# Substitutions in a minibinder against an N-acetyltransferase

The target, an N-acetyltransferase or one domain of it: MINIDIERPQDIPLVQQAIIEAFGSAEEALLVNKLREDAAWIPTLSLVARDKQGTIVGHAVCTRASVGLHPAVTLAPVSVHPAYQGVGIGSALVIAIIEAARDAGEKLMTVLGHPDYYPRFGFQPASAYGVICQLNDGPDAAKMIMSLDNSAIPGGNMGFCKPMTESIQAWQPDHA

The starting 80-residue minibinder: GYMLLTVTRKGRLVRVNYEYLDDAEAERAMAEVRARASRSAKARRLVERYSRIMGLTAVAASLEETPDEEVMRIVFDIDQ

The target site combines a strand (Ile2 to Ile6), a hydrophobic patch around Ile95, Ala96 and Phe121, and the acidic pair Glu99 and Asp103. The binder pairs its second strand with the target's strand and lays its second helix against the patch.

All structures and binding outcomes here are computed, and none has been measured. Each trial changes one binder residue in the current lead, the best design so far.

## Trial 1: Leu13Lys

Leu13, on the second strand, grazes target Ile6. With lysine, is predicted binding tighter, looser or the same?

Prediction: About the same. Lysine packs against target Ile6 without clear benefit, so the starting design remains the current lead.

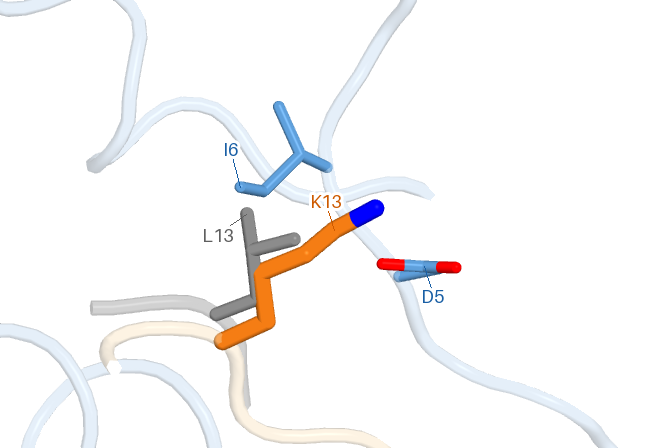
Leu13Lys near target Asp5 and Ile6, with the old side chain gray, the new one orange and target residues blue. Here and below, any dashes link polar atoms that lie close in one sampled model; a bond that most other predictions lack is treated as absent in the text.

## Trial 2: Val14Tyr

Val14, on the second strand, rests against target Glu99 and Ala100. Would the tyrosine variant be expected to bind less well?

Prediction: Yes, less well. No reliable bound pose emerges, perhaps because the ring cannot fit so close to the target helix. Valine stays.

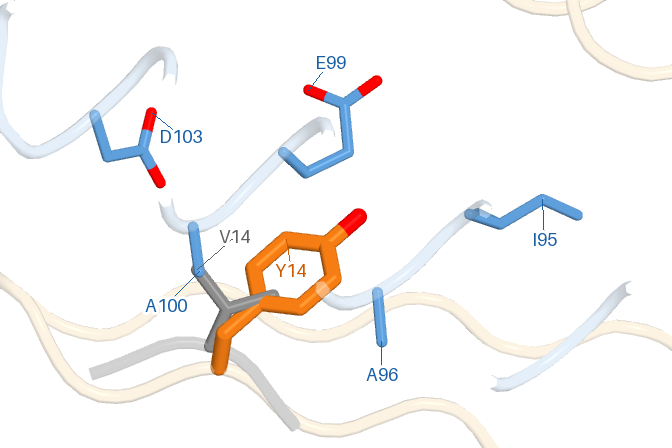
Val14Tyr with target Ile95, Ala96, Glu99, Ala100 and Asp103.

## Trial 3: Leu13Arg

Back at Leu13, which only brushes target Ile6, does arginine compromise predicted binding?

Prediction: No, it's an improvement, and Leu13Arg joins the current lead. Arginine forms a salt bridge with target Asp5. Lysine carries the same charge without this gain, so arginine's longer reach and forked tip probably matter.

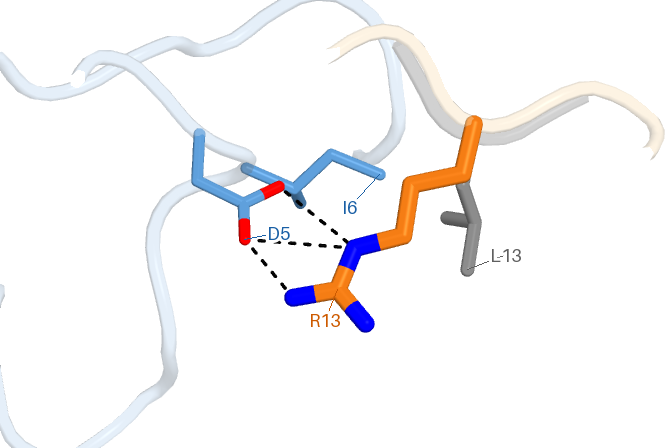
Leu13Arg beside target Asp5 and Ile6.

## Trial 4: Val16Phe

Val16, on the second strand, pairs backbones with target Ile4 and nestles against that residue and target Ala96. What is the computed verdict on phenylalanine: tighter, looser or the same?

Prediction: Much looser, with no dependable pose. A bulky ring here may pry the paired strands apart. Valine is retained.

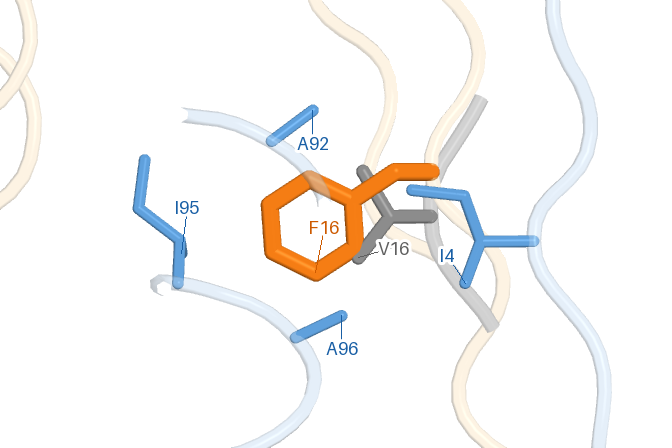
Val16Phe among target Ile4, Ala92, Ile95 and Ala96.

## Trial 5: Arg49Lys

Arg49, on the second helix, forms a salt bridge with target Glu99, close to the like charge of target Arg102. Would lysine be predicted to bind less well?

Prediction: Yes, far less well, and the pose becomes uncertain. Since the charge is unchanged, arginine's length and hydrogen-bonding geometry seem important. It stays.

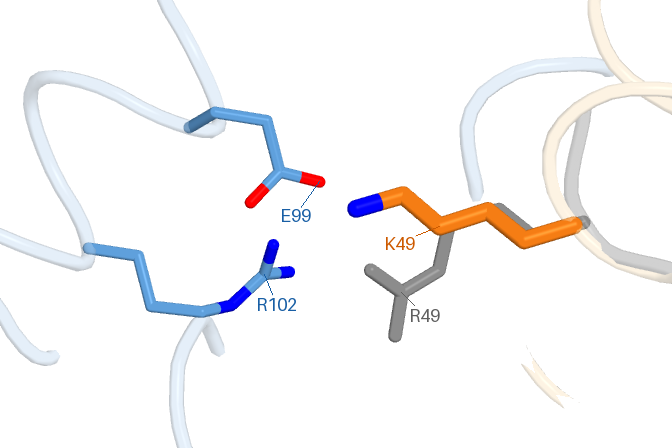
Arg49Lys laid onto the earlier design's pose, with target Glu99 and Arg102.

## Trial 6: Glu19Trp

Glu19, on the second strand, lies against target Met1. Does tryptophan compromise modelled binding?

Prediction: Yes, it does, so glutamate remains. Tryptophan still contacts target Met1, but binder Tyr20 loses its hydrogen bond to the backbone of target Val87. The large ring may shift this end of the strand.

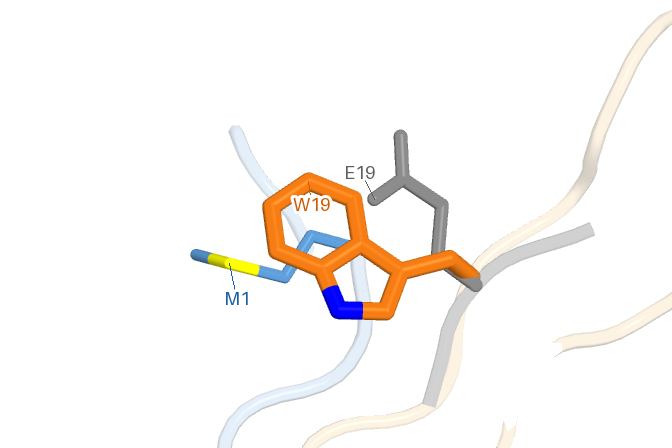
Glu19Trp beside target Met1.

## Trial 7: Arg12Lys

Arg12 sits in a loop, just reaching target Asp103. Does lysine make predicted binding tighter, looser or the same?

Prediction: About the same, and arginine stays. Lysine skims target Asp103 and Ala104, suggesting that this position is peripheral with either residue.

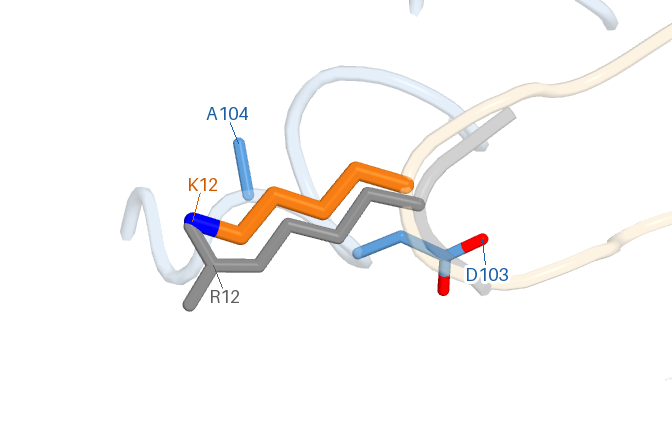
Arg12Lys near target Asp103 and Ala104.

## Trial 8: Ile53Ala

Ile53, on the second helix, presses against target Ile95 and Phe121. Would the alanine variant be expected to bind less well?

Prediction: No, far better, and Ile53Ala is carried forward. Alanine keeps both contacts and adds a backbone hydrogen bond to target Ser91. Binder Tyr50 now packs against target Glu99, while binder Arg52 meets target Arg120 and hydrogen-bonds to the backbone of target Pro119. The smaller side chain probably lets the helix settle closer.

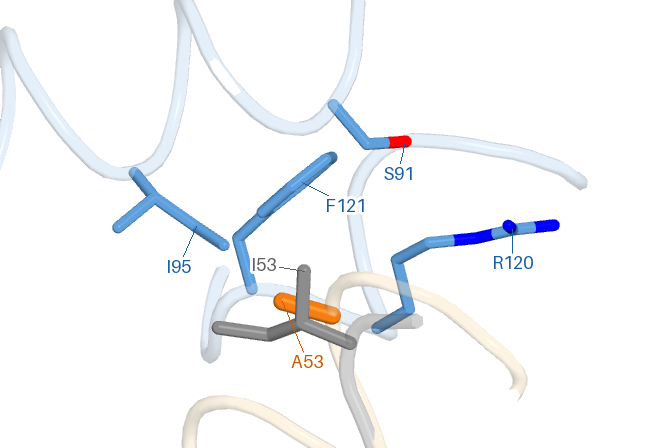
Ile53Ala with target Ser91, Ile95, Arg120 and Phe121.

## Trial 9: Asn17Phe

Asn17, on the second strand, lightly contacts target Met1, Ile2 and Asn3. Does phenylalanine compromise predicted binding?

Prediction: No, it roughly matches the current lead, which stands. The ring rests on target Asn3 and binder Arg9 gains packing against target Glu99, but these contacts bring no clear advantage.

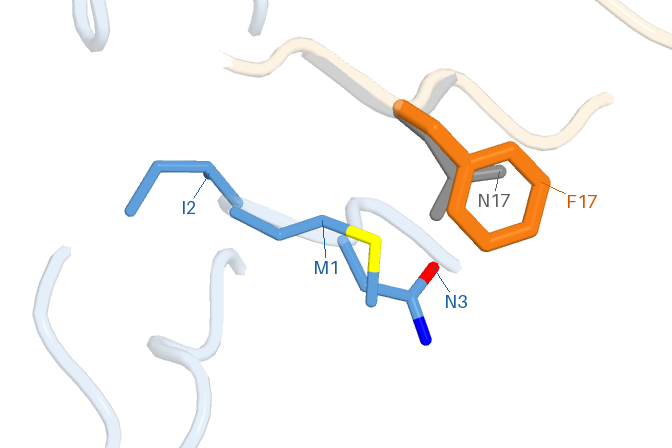
Asn17Phe alongside target Met1, Ile2 and Asn3.

## Trial 10: Tyr18Val

Tyr18, on the second strand, pairs backbones with target Ile2. It also packs against target Ile2, Gly88, Ile89 and Ala92, and hydrogen-bonds to the target backbone at Val87 and Ile89. With valine, is modelled binding tighter, looser or the same?

Prediction: Tighter, so Tyr18Val enters the current lead. Valine keeps only the strand pairing and the packing against target Ile89, while binder Asn17 settles against target Met1. The contacts alone don't explain the gain, though valine's preference for strands may contribute.

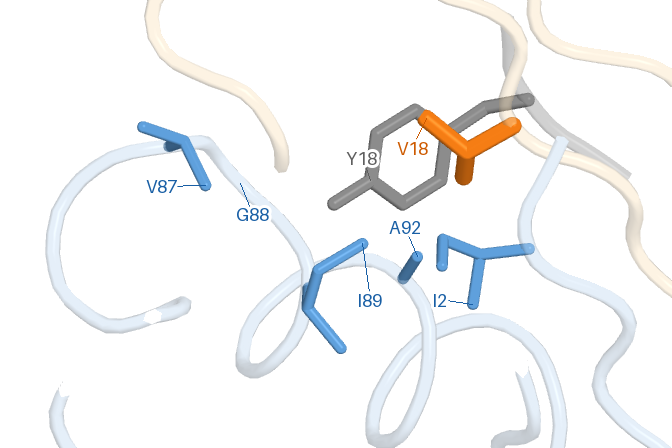
Tyr18Val with target Ile2, Val87, Gly88, Ile89 and Ala92.

## Trial 11: Arg52Ala

Arg52, on the second helix, hydrogen-bonds to the backbones of target Pro119 and Arg120 and leans on the latter. Would alanine be predicted to bind less well?

Prediction: No, about as well. Alanine hardly reaches target Arg120, so the lost bonds may be worth little, perhaps because water competes for them. The current lead is unchanged.

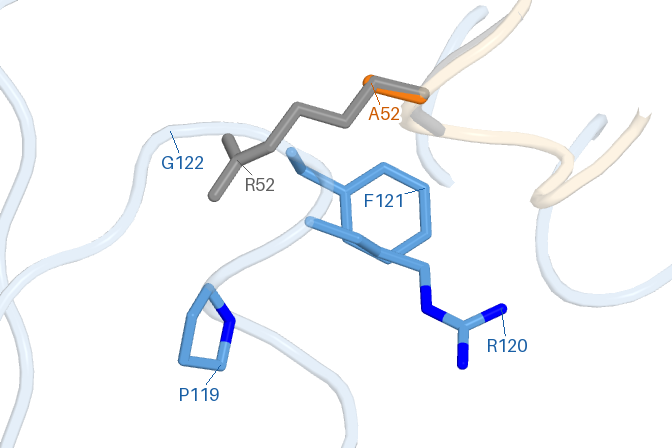
Arg52Ala near target Pro119, Arg120, Phe121 and Gly122.

## Trial 12: Met3Leu

Met3, on the binder's first strand, grazes target Val87. Does leucine compromise computed binding?

Prediction: No, it is about level. Leucine makes the same faint contact, probably too marginal to matter. Methionine stays.

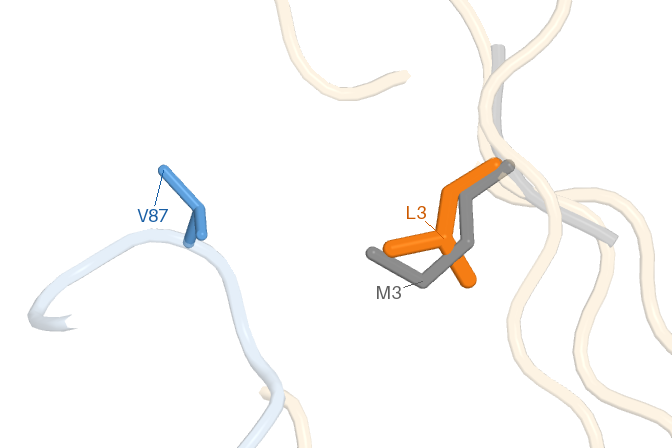
Met3Leu beside target Val87.

## Trial 13: Leu5Met

Leu5, also on the first strand, brushes target Ile95. What is the predicted verdict on methionine: tighter, looser or the same?

Prediction: About the same, so leucine remains. Methionine packs more fully against target Ile95, but the cost of ordering its flexible chain may offset that.

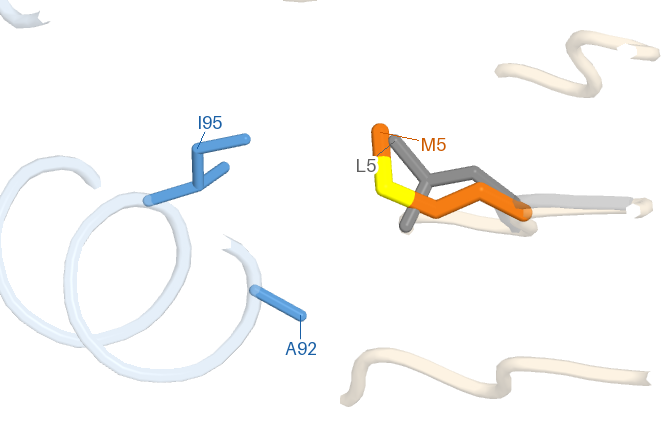
Leu5Met with target Ala92 and Ile95.

## Trial 14: Arg52His

Binder Arg52 still bonds to the target backbone at Pro119 and Arg120. Would histidine be expected to bind less well?

Prediction: No, about as well, and arginine stays. Histidine keeps the hydrogen bond and packing with target Arg120. Together with the alanine result, this suggests a tolerant position.

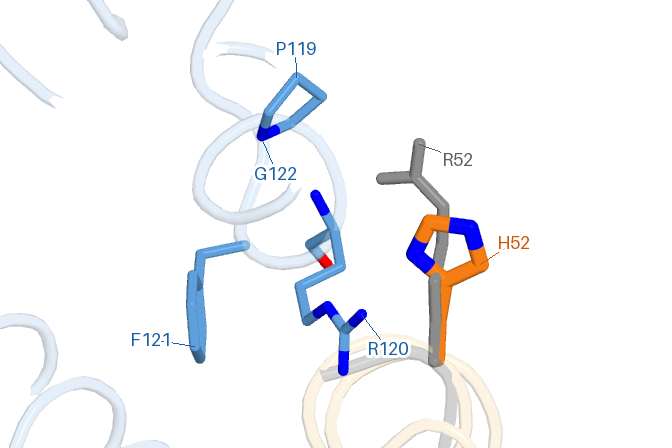
Arg52His near target Pro119, Arg120, Phe121 and Gly122.

## Trial 15: Asn17Gln

Binder Asn17 now rests on target Met1 and hydrogen-bonds to target Asn3. Does the longer glutamine compromise predicted binding?

Prediction: No, it roughly matches the current lead, which stands. Glutamine keeps the packing but not the hydrogen bond, and binder Arg15 loses its salt bridge with target Asp5. Binder Arg13, which shares that partner, may cushion the loss.

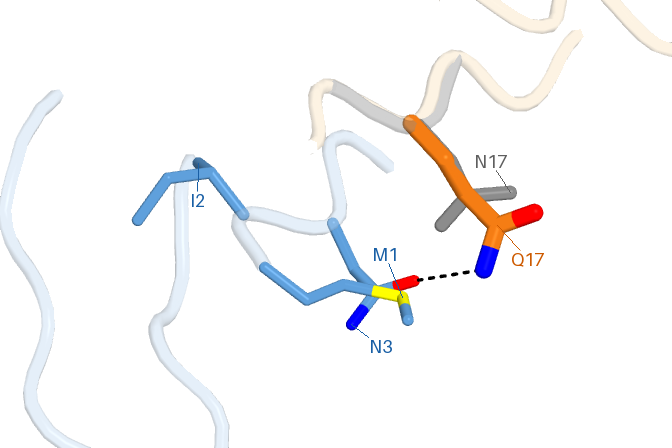
Asn17Gln alongside target Met1, Ile2 and Asn3.

## Trial 16: Arg9Val

Arg9, on the first strand, forms salt bridges with target Glu99 and Asp103, packing against the former near target Arg102. With valine, is computed binding tighter, looser or the same?

Prediction: Much looser, with no trustworthy pose. Short, uncharged valine can make neither salt bridge, which likely removes an anchor. Arginine is kept.

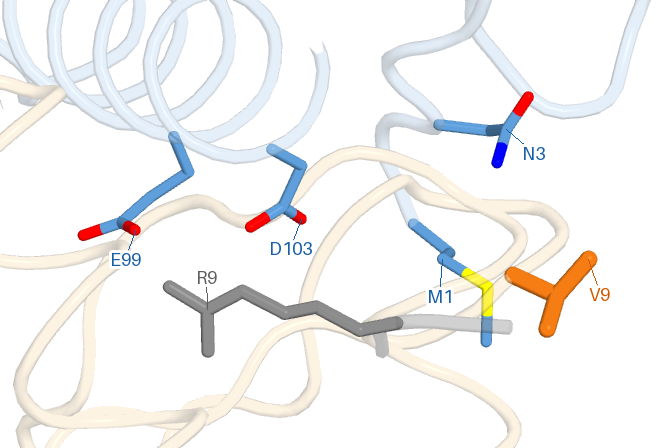
Arg9Val laid onto the earlier design's pose, with target Met1, Asn3, Glu99 and Asp103.

## Trial 17: Asn17Ser

Binder Asn17 contacts target Met1 and Asn3 as before. Would the smaller serine be predicted to bind less well?

Prediction: No, about as well, so asparagine remains. Serine only skims target Met1, Ile2 and Asn3, while binder Arg12 gains a hydrogen bond to the backbone of target Asp103. With phenylalanine and glutamine also neutral, this side chain appears to matter little.

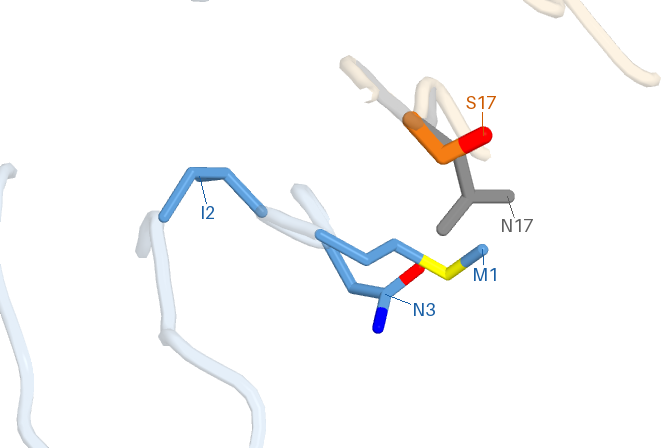
Asn17Ser alongside target Met1, Ile2 and Asn3.

## The final design: Leu13Arg, Tyr18Val and Ile53Ala

The best design carries these three substitutions. Its interface is modelled with confidence, and it is predicted to bind far better than the start.

Its sequence: GYMLLTVTRKGRRVRVNVEYLDDAEAERAMAEVRARASRSAKARRLVERYSRAMGLTAVAASLEETPDEEVMRIVFDIDQ

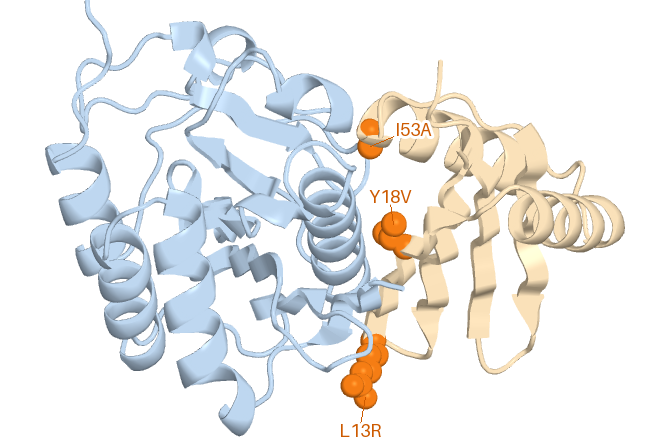
The final complex, with the target pale blue, the binder pale orange and side chains that differ from the start as orange spheres.

## What this target wants from a binder

The predictions favor arginines facing the target's acids: binder Arg9 at target Glu99 and Asp103, binder Arg49 at target Glu99, and binder Arg13 at target Asp5. Lysine does not reproduce the effect at 13 or 49.

They also favor compact side chains where the two chains meet: valines at binder positions 14, 16 and 18 along the paired strand, and alanine at 53 against target Ile95 and Phe121. Binder Tyr50 and Met54 also cover target Ile95, though neither is varied here. Binder positions 3, 5, 12, 17 and 52 tolerate the substitutions tried.

For the best predicted binding, avoid aromatic rings at binder positions 14, 16 and 18, tryptophan at 19, the bulk of isoleucine at 53, and the loss of arginine at 9 or 49.